The target was the bacterial NIF system FeS cluster assembly NifU C-terminal domain-containing protein.

Target sequence: MTKSPIQSEVERVLDAMRPVIQEDGGDIELVSVDEAGNVKIRFQGACVSCPSRAMTLQSLIERNLREYVPGFASVTAEEA

Starting nanobody, numbered sequentially along its chain: EVQLVESGGGLVQAGGSLRLSCVASGILIGDGLMAWYRQPPGNERDWVATIVGGYTASADSVKGRFTVSRDNAKNTLYLQMNSLEPEDTATYYCWDFRYDIWGQGTLVTVSS

Modelled complex:
């Protein structure tokens, strides 16, 4: 699979954040990144069963993706 | 110009404690993604702890003994190291994700 520059930067951000997400009892998986900068993720573990935790983590992820990834447009969470 | 300067390293006996500081200049550390790494003598740089927003995490080898924190008023990232063991001997580096910059490192030596 050929990775776009946006996908590579998204992966770098998410990988850097995974330790804090895992410490909180959850995990995330990158599902897709399109050329327009739309990112889809999937929460795993404790995040799946706690909507308020998932919303807080998604907001943190979005803030970091918007700050660090040129061309970032949006992040959405896929249902588990 | 963005700089990170670590301090607080030194020689300590096993079981002791040290607090490392990483003072940032040229940026406000805010709630940004920052981390501590360490490089034991003759080895690769290993991840120690990460902070982003109000969330923190640490490596299994230091969990319960090391705590990462920051003080935005002093623009400083901290690593509190307790119950130090000889295996913790390393040069400790502060890292900022946004600018992908490292400090110069501060040497911690833990004697038995």
């Amino acid at each position: 699979m050929t990775k776009s520059p946006i996908q590579s930067e998204v992966e770098r951000v998410l990988d850097a954040m995974r330790p804090v997400i895992q410490e909180d009892g959850g995990d995330i998986e990158l599902v897709s990144v399109d050329e327009a900068g739309n990112v889809k993720i999937r929460f795993q573990g404790a995040c799946v069963s706690c909507p308020s935790r998932a919303m807080t983590l998604q907001s943190l992820i979005e803030r970091n993706l918007r700050e660090y990834v040129p061309g970032f447009a949006s992040v959405t969470a896929e249902e588990a | 110009e963005v700089q990170l300067v670590e301090s607080g390293g030194g020689l300590v006996q096993a079981g002791g404690s040290l607090r490392l500081s990483c003072v940032a200049s040229g940026i406000l550390i805010g709630d940004g993604l920052m981390a501590w790494y360490r490089q034991p003598p003759g080895n690769e740089r290993d991840w120690v702890a990460t902070i982003v927003g109000g969330y923190t995490a640490s490596a299994d080898s230091v969990k319960g003994r090391f705590t990462v924190s920051r003080d935005n008023a002093k623009n400083t990232l901290y690593l509190q190291m307790n119950s130090l063991e000889p295996e913790d001997t390393a040069t400790y580096y502060c890292w900022d994700f946004r600018y992908d910059i490292w400090g110069q490192g501060t040497l911690v030596t833990v004697s038995s």

All structures and outcomes described here were predicted by computation, and none came from an experiment.

## Trial 1: positions 28 and 58

Two binder replacements, Leu28 to Ile in CDR1 and Ser58 to Tyr in CDR2, gave a design that outperformed the start in silico. Neither residue at position 28 kept a lasting contact with the target, and Tyr58 only grazed target Glu23, as serine had. The contacts did not explain the gain. This design became the reference, the basis for further replacements.

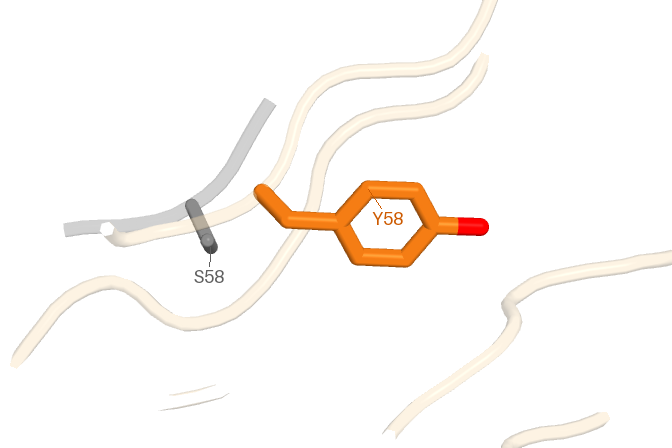
Ser58 to Tyr, with the old side chain gray and the new one orange; target residues, blue in other close-ups, are too distant to appear. Dashes in these pictures mark polar contacts in a single prediction; the discussion ignores those that don't recur across predictions.

## Trial 2: positions 32, 53 and 55

With Gly32 to Ala, Gly53 to Gln and Tyr55 to Arg, computed binding went up sharply. In CDR2, Gln53 rested against target Arg63, where glycine had offered no side chain. Arg55 kept the tyrosine's contacts with target Val20 and Leu60, gave up target Thr56 and formed a salt bridge with target Asp24. Arginine can serve both roles because its charge sits on a long aliphatic stem.

Ala32 stayed at the fringe of target Tyr68, while binder Leu33 and Val52 lost contact with target Met17 and Leu60, respectively. The new CDR2 contacts may have outweighed these losses, but no single replacement could be credited. All three entered the reference.

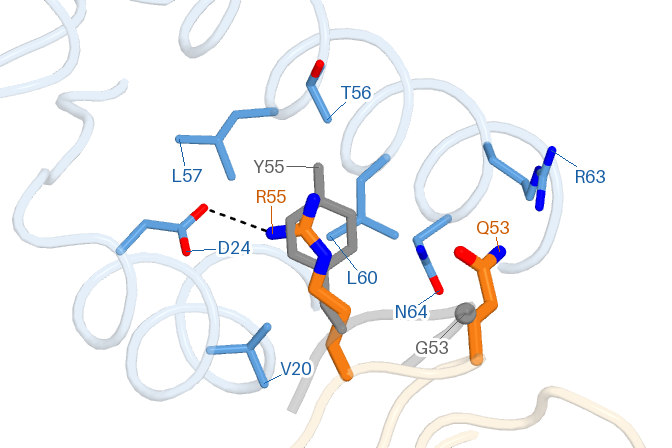
Tyr55 to Arg and Gly53 to Gln, with target Val20, Asp24, Leu60 and Arg63.

## Trial 3: positions 33, 52 and 98

The combination of Leu33 to Pro, Val52 to Phe and Arg98 to Tyr was far inferior by the score and was dropped. It could not be placed reliably on the target. In the reference, Leu33 lay against target Ala16 and Tyr68, with a backbone hydrogen bond to the latter. Val52 met target Val20, and Arg98 in CDR3 paired with target Glu67. Proline constrains the backbone, phenylalanine needs more room and tyrosine lacks the charge, so any of the three loops could have been disturbed.

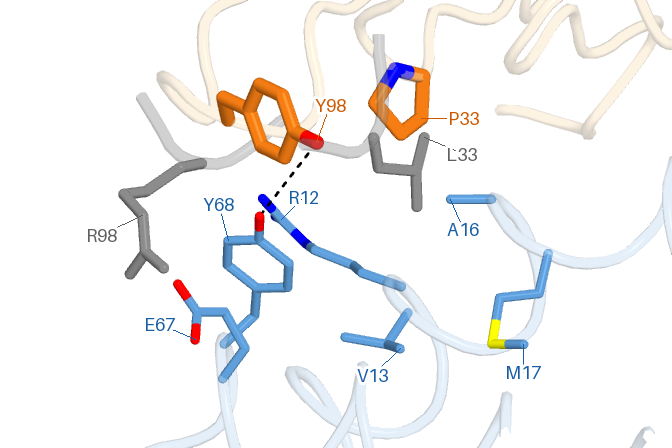
Arg98 to Tyr and Leu33 to Pro, with target Ala16, Glu67 and Tyr68.

## Trial 4: positions 32 and 57

Computed binding went down steeply after Ala32 to Phe and Ala57 to Leu, and the reference stood. Again no dependable binding geometry emerged. Ala57 had fitted its methyl group against target Pro19 and Val20, and Ala32 had only brushed target Tyr68. One or both sites probably lacked room for a large hydrophobic side chain.

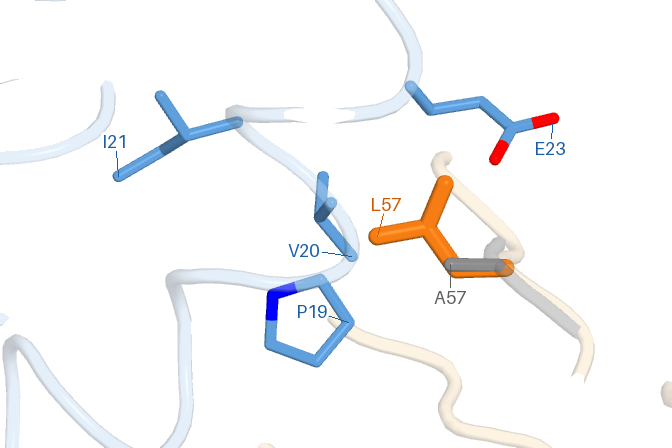
Ala57 to Leu, laid onto the reference's pose, with target Pro19, Val20, Ile21 and Glu23.

## Trial 5: positions 33 and 55

A variant carrying Leu33 to Phe and Arg55 to His underperformed the reference in silico and was set aside. Phe33 preserved the leucine's contacts and also reached target Met17. His55 stayed on target Val20 and Leu60 but made no salt bridge with target Asp24. Either ring may have fitted less well than the side chain it replaced, and the added contact did not compensate.

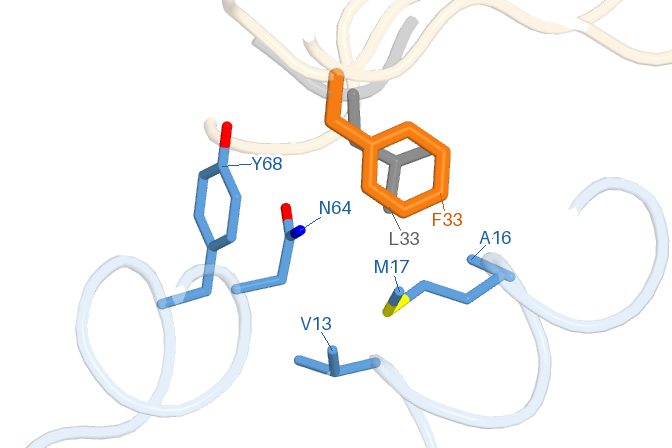
Leu33 to Phe, with target Ala16, Met17 and Tyr68.

## Trial 6: positions 53 and 100

Gln53 to Asn with Asp100 to Gln left computed binding essentially unchanged, and neither was adopted. The shorter amide at position 53 still lay against target Arg63, and it added contact with target Leu60 and a hydrogen bond to target Asn64. Gln100, like the aspartate, scarcely reached target Arg12, but binder Phe97 lost its backbone hydrogen bond to that residue. A gain in CDR2 may have been cancelled by a loss in CDR3.

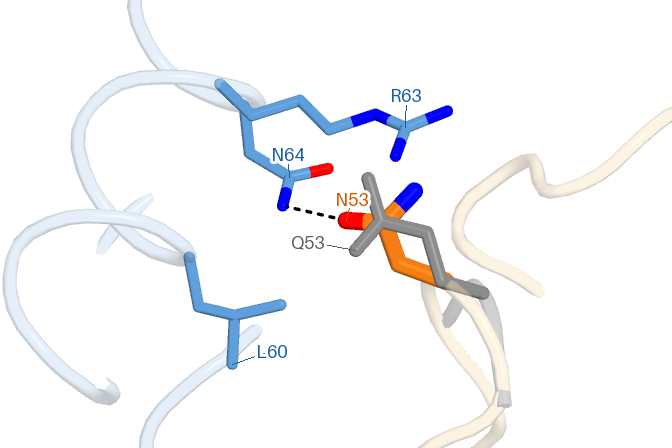
Gln53 to Asn, with target Leu60, Arg63 and Asn64.

## Trial 7: positions 53 and 97

The pair Gln53 to Ile and Phe97 to Ser underperformed by a wide margin in silico and was discarded. The model settled on no trustworthy complex. Phe97 had spanned target Arg12, Val13, Ala16 and Tyr68, a patch that a small polar serine could hardly cover. Loss of the ring was a plausible cause, although a branched, nonpolar isoleucine beside target Arg63 may have contributed.

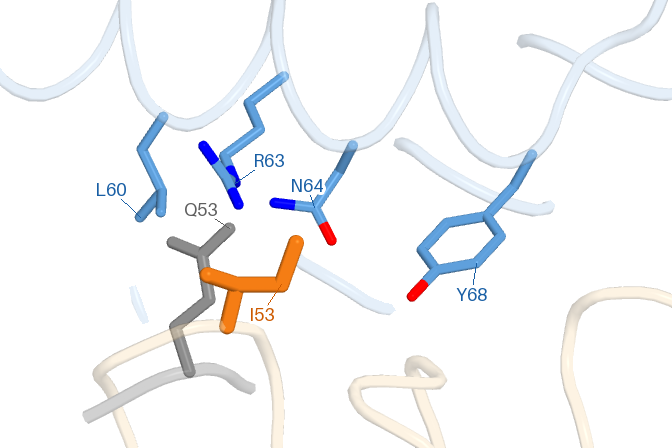
Gln53 to Ile, with target Leu60, Arg63, Asn64 and Tyr68.

## Trial 8: positions 97 and 98

Phe97 to Tyr and Arg98 to Asn together proved far inferior by the score, so the reference was retained. Tyr97 kept the ring contacts and added hydrogen bonds to target Arg12 and the backbone of target Val13, while binder Ala57 gained contact with target Glu23. Asn98 still met target Tyr68 but lost the arginine's whole hold on target Glu67: the packing, the salt bridge and a hydrogen bond to its backbone. That loss offered a likely explanation, though the tyrosine hydroxyl may have carried its own cost.

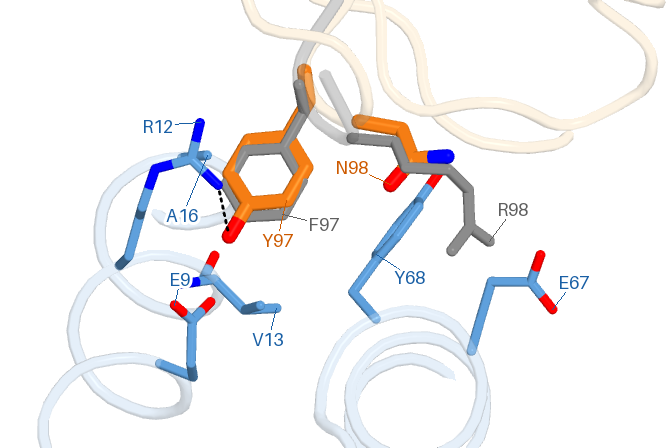
Phe97 to Tyr and Arg98 to Asn, with target Arg12, Val13, Glu67 and Tyr68.

## Trial 9: positions 32 and 53

With Ala32 to Gly and Gln53 to Asp, the design was about level with the reference by the score and did not displace it. Asp53 formed a salt bridge with target Arg63, touched target Leu60 and hydrogen-bonded to target Asn64. Position 32 remained marginal. The cost of stripping water from a carboxylate may have offset the new interactions.

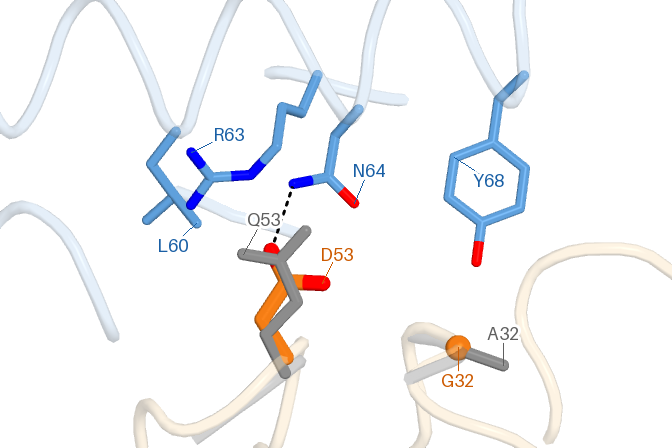
Gln53 to Asp and Ala32 to Gly, with target Leu60, Arg63, Asn64 and Tyr68.

## Trial 10: positions 32, 97 and 100

Ala32 to Arg, Phe97 to Tyr and Asp100 to Glu sent computed binding far down, and none was kept. Glu100 gained a salt bridge with target Arg12, while Arg32 only skimmed target Glu67 and Tyr68. Tyr97 again made its extra hydrogen bonds, but its backbone no longer bonded to target Arg12. Both designs containing Tyr97 had fared poorly, which suggested that a hydroxyl was unwelcome on this largely nonpolar patch. Bulk at position 32, as in trial 4, was another possible cause.

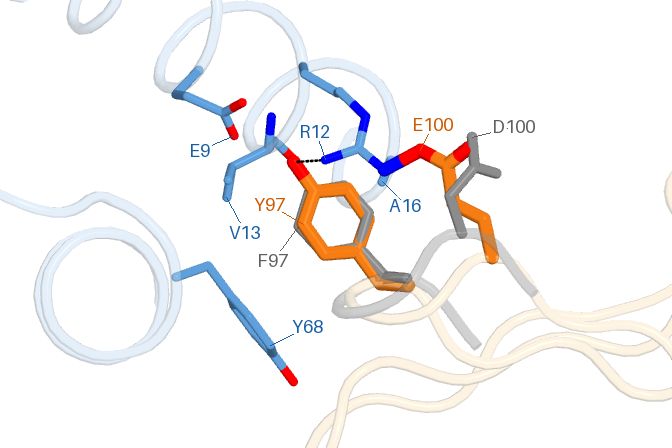
Phe97 to Tyr and Asp100 to Glu, with target Arg12, Val13, Ala16 and Tyr68.

## Trial 11: positions 33, 55 and 100

The set Leu33 to Ile, Arg55 to Thr and Asp100 to Glu roughly matched the reference in silico and was not carried forward. Ile33 held the leucine's contacts and added target Asn64. Thr55 retained only target Val20, whereas Glu100 paired with target Arg12. Binder Thr50 now reached target Pro19, and binder Val52 reached target Met17 and Leu60. These scattered gains may have balanced the shorter reach of threonine.

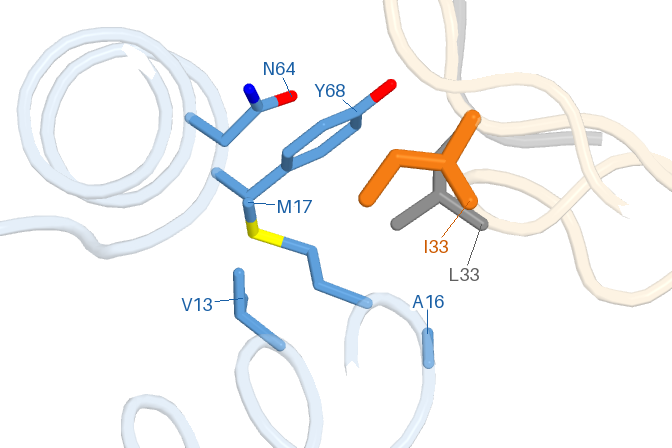
Leu33 to Ile, with target Ala16, Asn64 and Tyr68.

## Trial 12: positions 34 and 55

Computed binding held about steady after Met34 to Gln and Arg55 to Tyr, and the reference stayed in place. Position 34 had no persistent target contact in either form. The restored Tyr55 lay on target Val20, Thr56 and Leu60, without the salt bridge to target Asp24. That bridge therefore seemed dispensable, which cast doubt on Arg55 as the main source of the gain in trial 2.

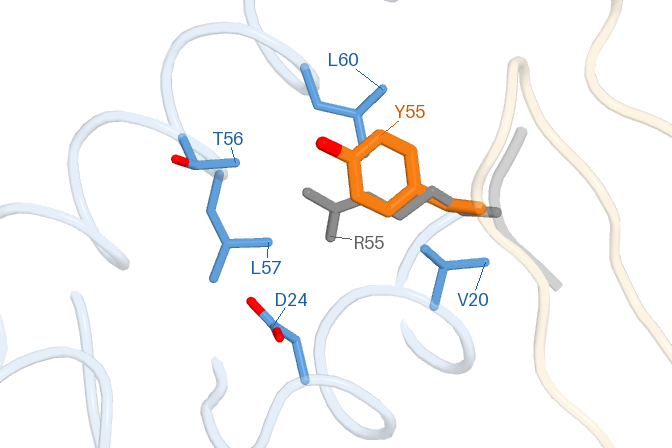
Arg55 to Tyr, with target Val20, Asp24, Thr56 and Leu60.

## Trial 13: positions 32 and 53

Ala32 to Gly combined with Gln53 to Asn was superior by the score, and both entered the reference. Asn53 again lay against target Leu60 and Arg63 and hydrogen-bonded to target Asn64, whereas glutamine had met only the arginine. Gly32 hardly touched target Tyr68.

This design differed from that of trial 9 only in having asparagine for aspartate, so the neutral amide was preferred, perhaps because it was easier to bury. Asn53 had brought no net gain alongside Ala32 and Gln100 in trial 6, so its benefit appeared to depend on the accompanying residues.

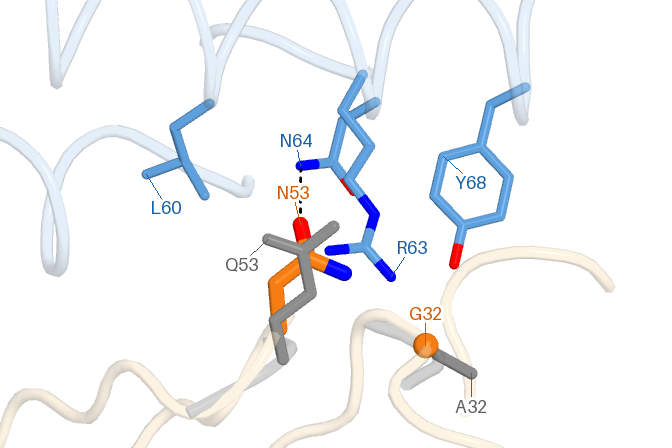
Gln53 to Asn and Ala32 to Gly, with target Leu60, Arg63, Asn64 and Tyr68.

## Trial 14: positions 31 and 57

A design with Asp31 to Asn and Ala57 to Gln greatly underperformed the new reference in silico and was rejected. Asp31 had formed a salt bridge with target Arg63, but the neutral asparagine found no stable partner. Gln57 stayed on target Pro19 and Val20 and lost target Glu23. The missing charge could have been responsible, as could crowding at position 57, where leucine had also accompanied a large decline.

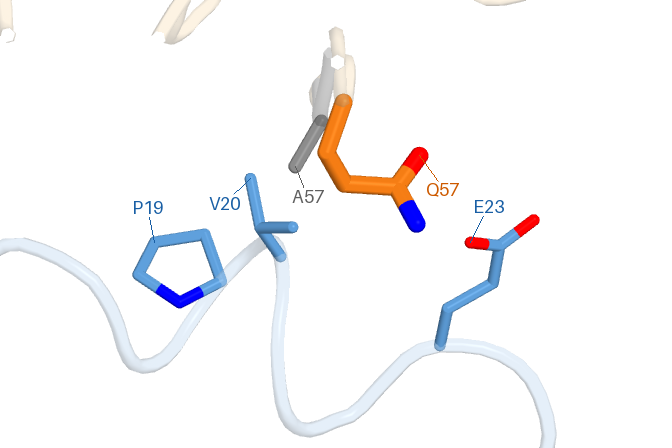
Ala57 to Gln, with target Pro19, Val20 and Glu23.

## Trial 15: positions 55, 56 and 98

After the binder replacements Arg55 to Gly, Thr56 to Arg and Arg98 to Phe, computed binding went down heavily, leaving the reference unchanged. Gly55 lost the bridge to target Asp24 and barely reached target Val20 and Leu60, while Arg56 remained peripheral. Phe98 kept target Tyr68 but released target Glu67. Binder Asp31 also lost its salt bridge, and binder Asn53 parted from target Leu60 and Asn64, suggesting that the interface had loosened beyond the replaced sites.

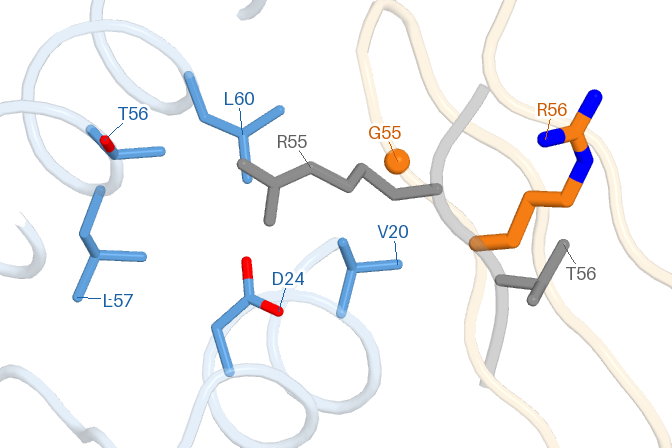
Binder Arg55 to Gly and Thr56 to Arg, with target Val20, Asp24 and Leu60.

## Trial 16: positions 56 and 97

Binder Thr56 to Phe with Phe97 to Val was much inferior by the score and was not retained. Phe56, like threonine, merely skirted target Val20 and Glu23. Val97 kept its backbone hydrogen bond and still met target Val13 and Tyr68, but no longer packed against target Arg12 or Ala16. Binder Leu33 lost its packing with target Tyr68, and binder Arg98 its salt bridge. The Phe97 ring may thus have supported neighbouring contacts, although its effect was not isolated.

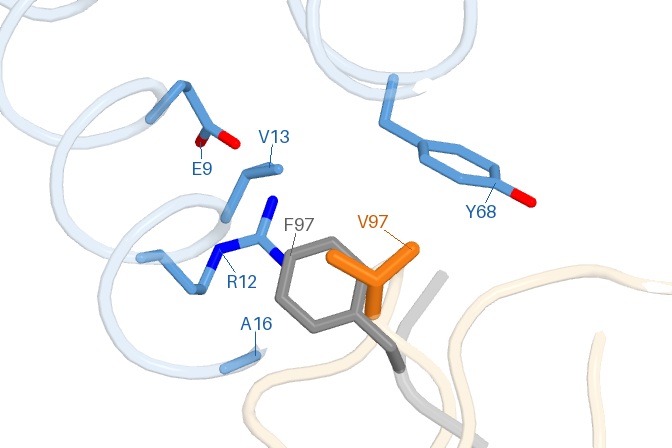
Phe97 to Val, with target Arg12, Val13, Ala16 and Tyr68.

## The resulting design

The best design was that of trial 13, which far outperformed the start in silico. It carried Leu28 to Ile, Gly53 to Asn, Tyr55 to Arg and Ser58 to Tyr, with position 32 back at glycine.

Final sequence: EVQLVESGGGLVQAGGSLRLSCVASGIIIGDGLMAWYRQPPGNERDWVATIVNGRTAYADSVKGRFTVSRDNAKNTLYLQMNSLEPEDTATYYCWDFRYDIWGQGTLVTVSS

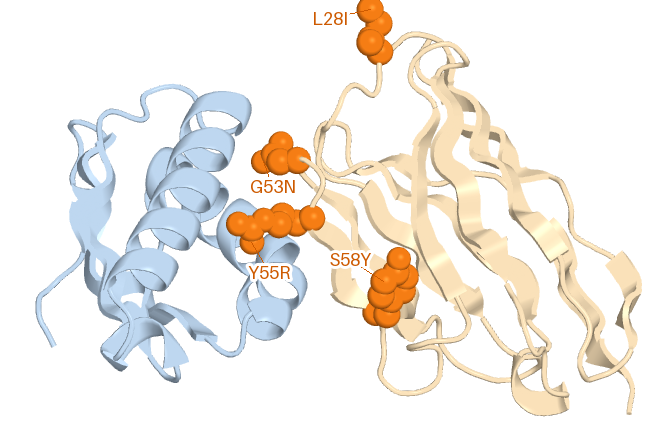
The whole final complex, with the target pale blue, the binder pale orange and side chains that differ from the start as orange spheres.

## What the predictions favored

The predictions favored a binder that covered the nonpolar faces of the target's helices and paired with nearby charges. Binder Phe97 supplied a nonpolar ring over target Arg12, Val13, Ala16 and Tyr68, beside aliphatic Leu33, where isoleucine seemed tolerable. Binder Trp47, Thr50, Val52 and a small Ala57 together covered target Pro19 and Val20. Salt bridges joined binder Asp31 to target Arg63, binder Arg98 to target Glu67, and binder Lys63 to target Glu23. Binder position 53 did best with a short neutral amide reaching target Asn64, and position 55 accepted either arginine or tyrosine across target Val20 and Leu60.

The predictions disfavored designs that shrank or hydroxylated binder Phe97, removed the charge at position 31 or 98, put bulk at 32 or 57, or placed proline or phenylalanine at 33. Each of these replacements came with others, so the cautions were firmest where declines recurred, above all at positions 97 and 98.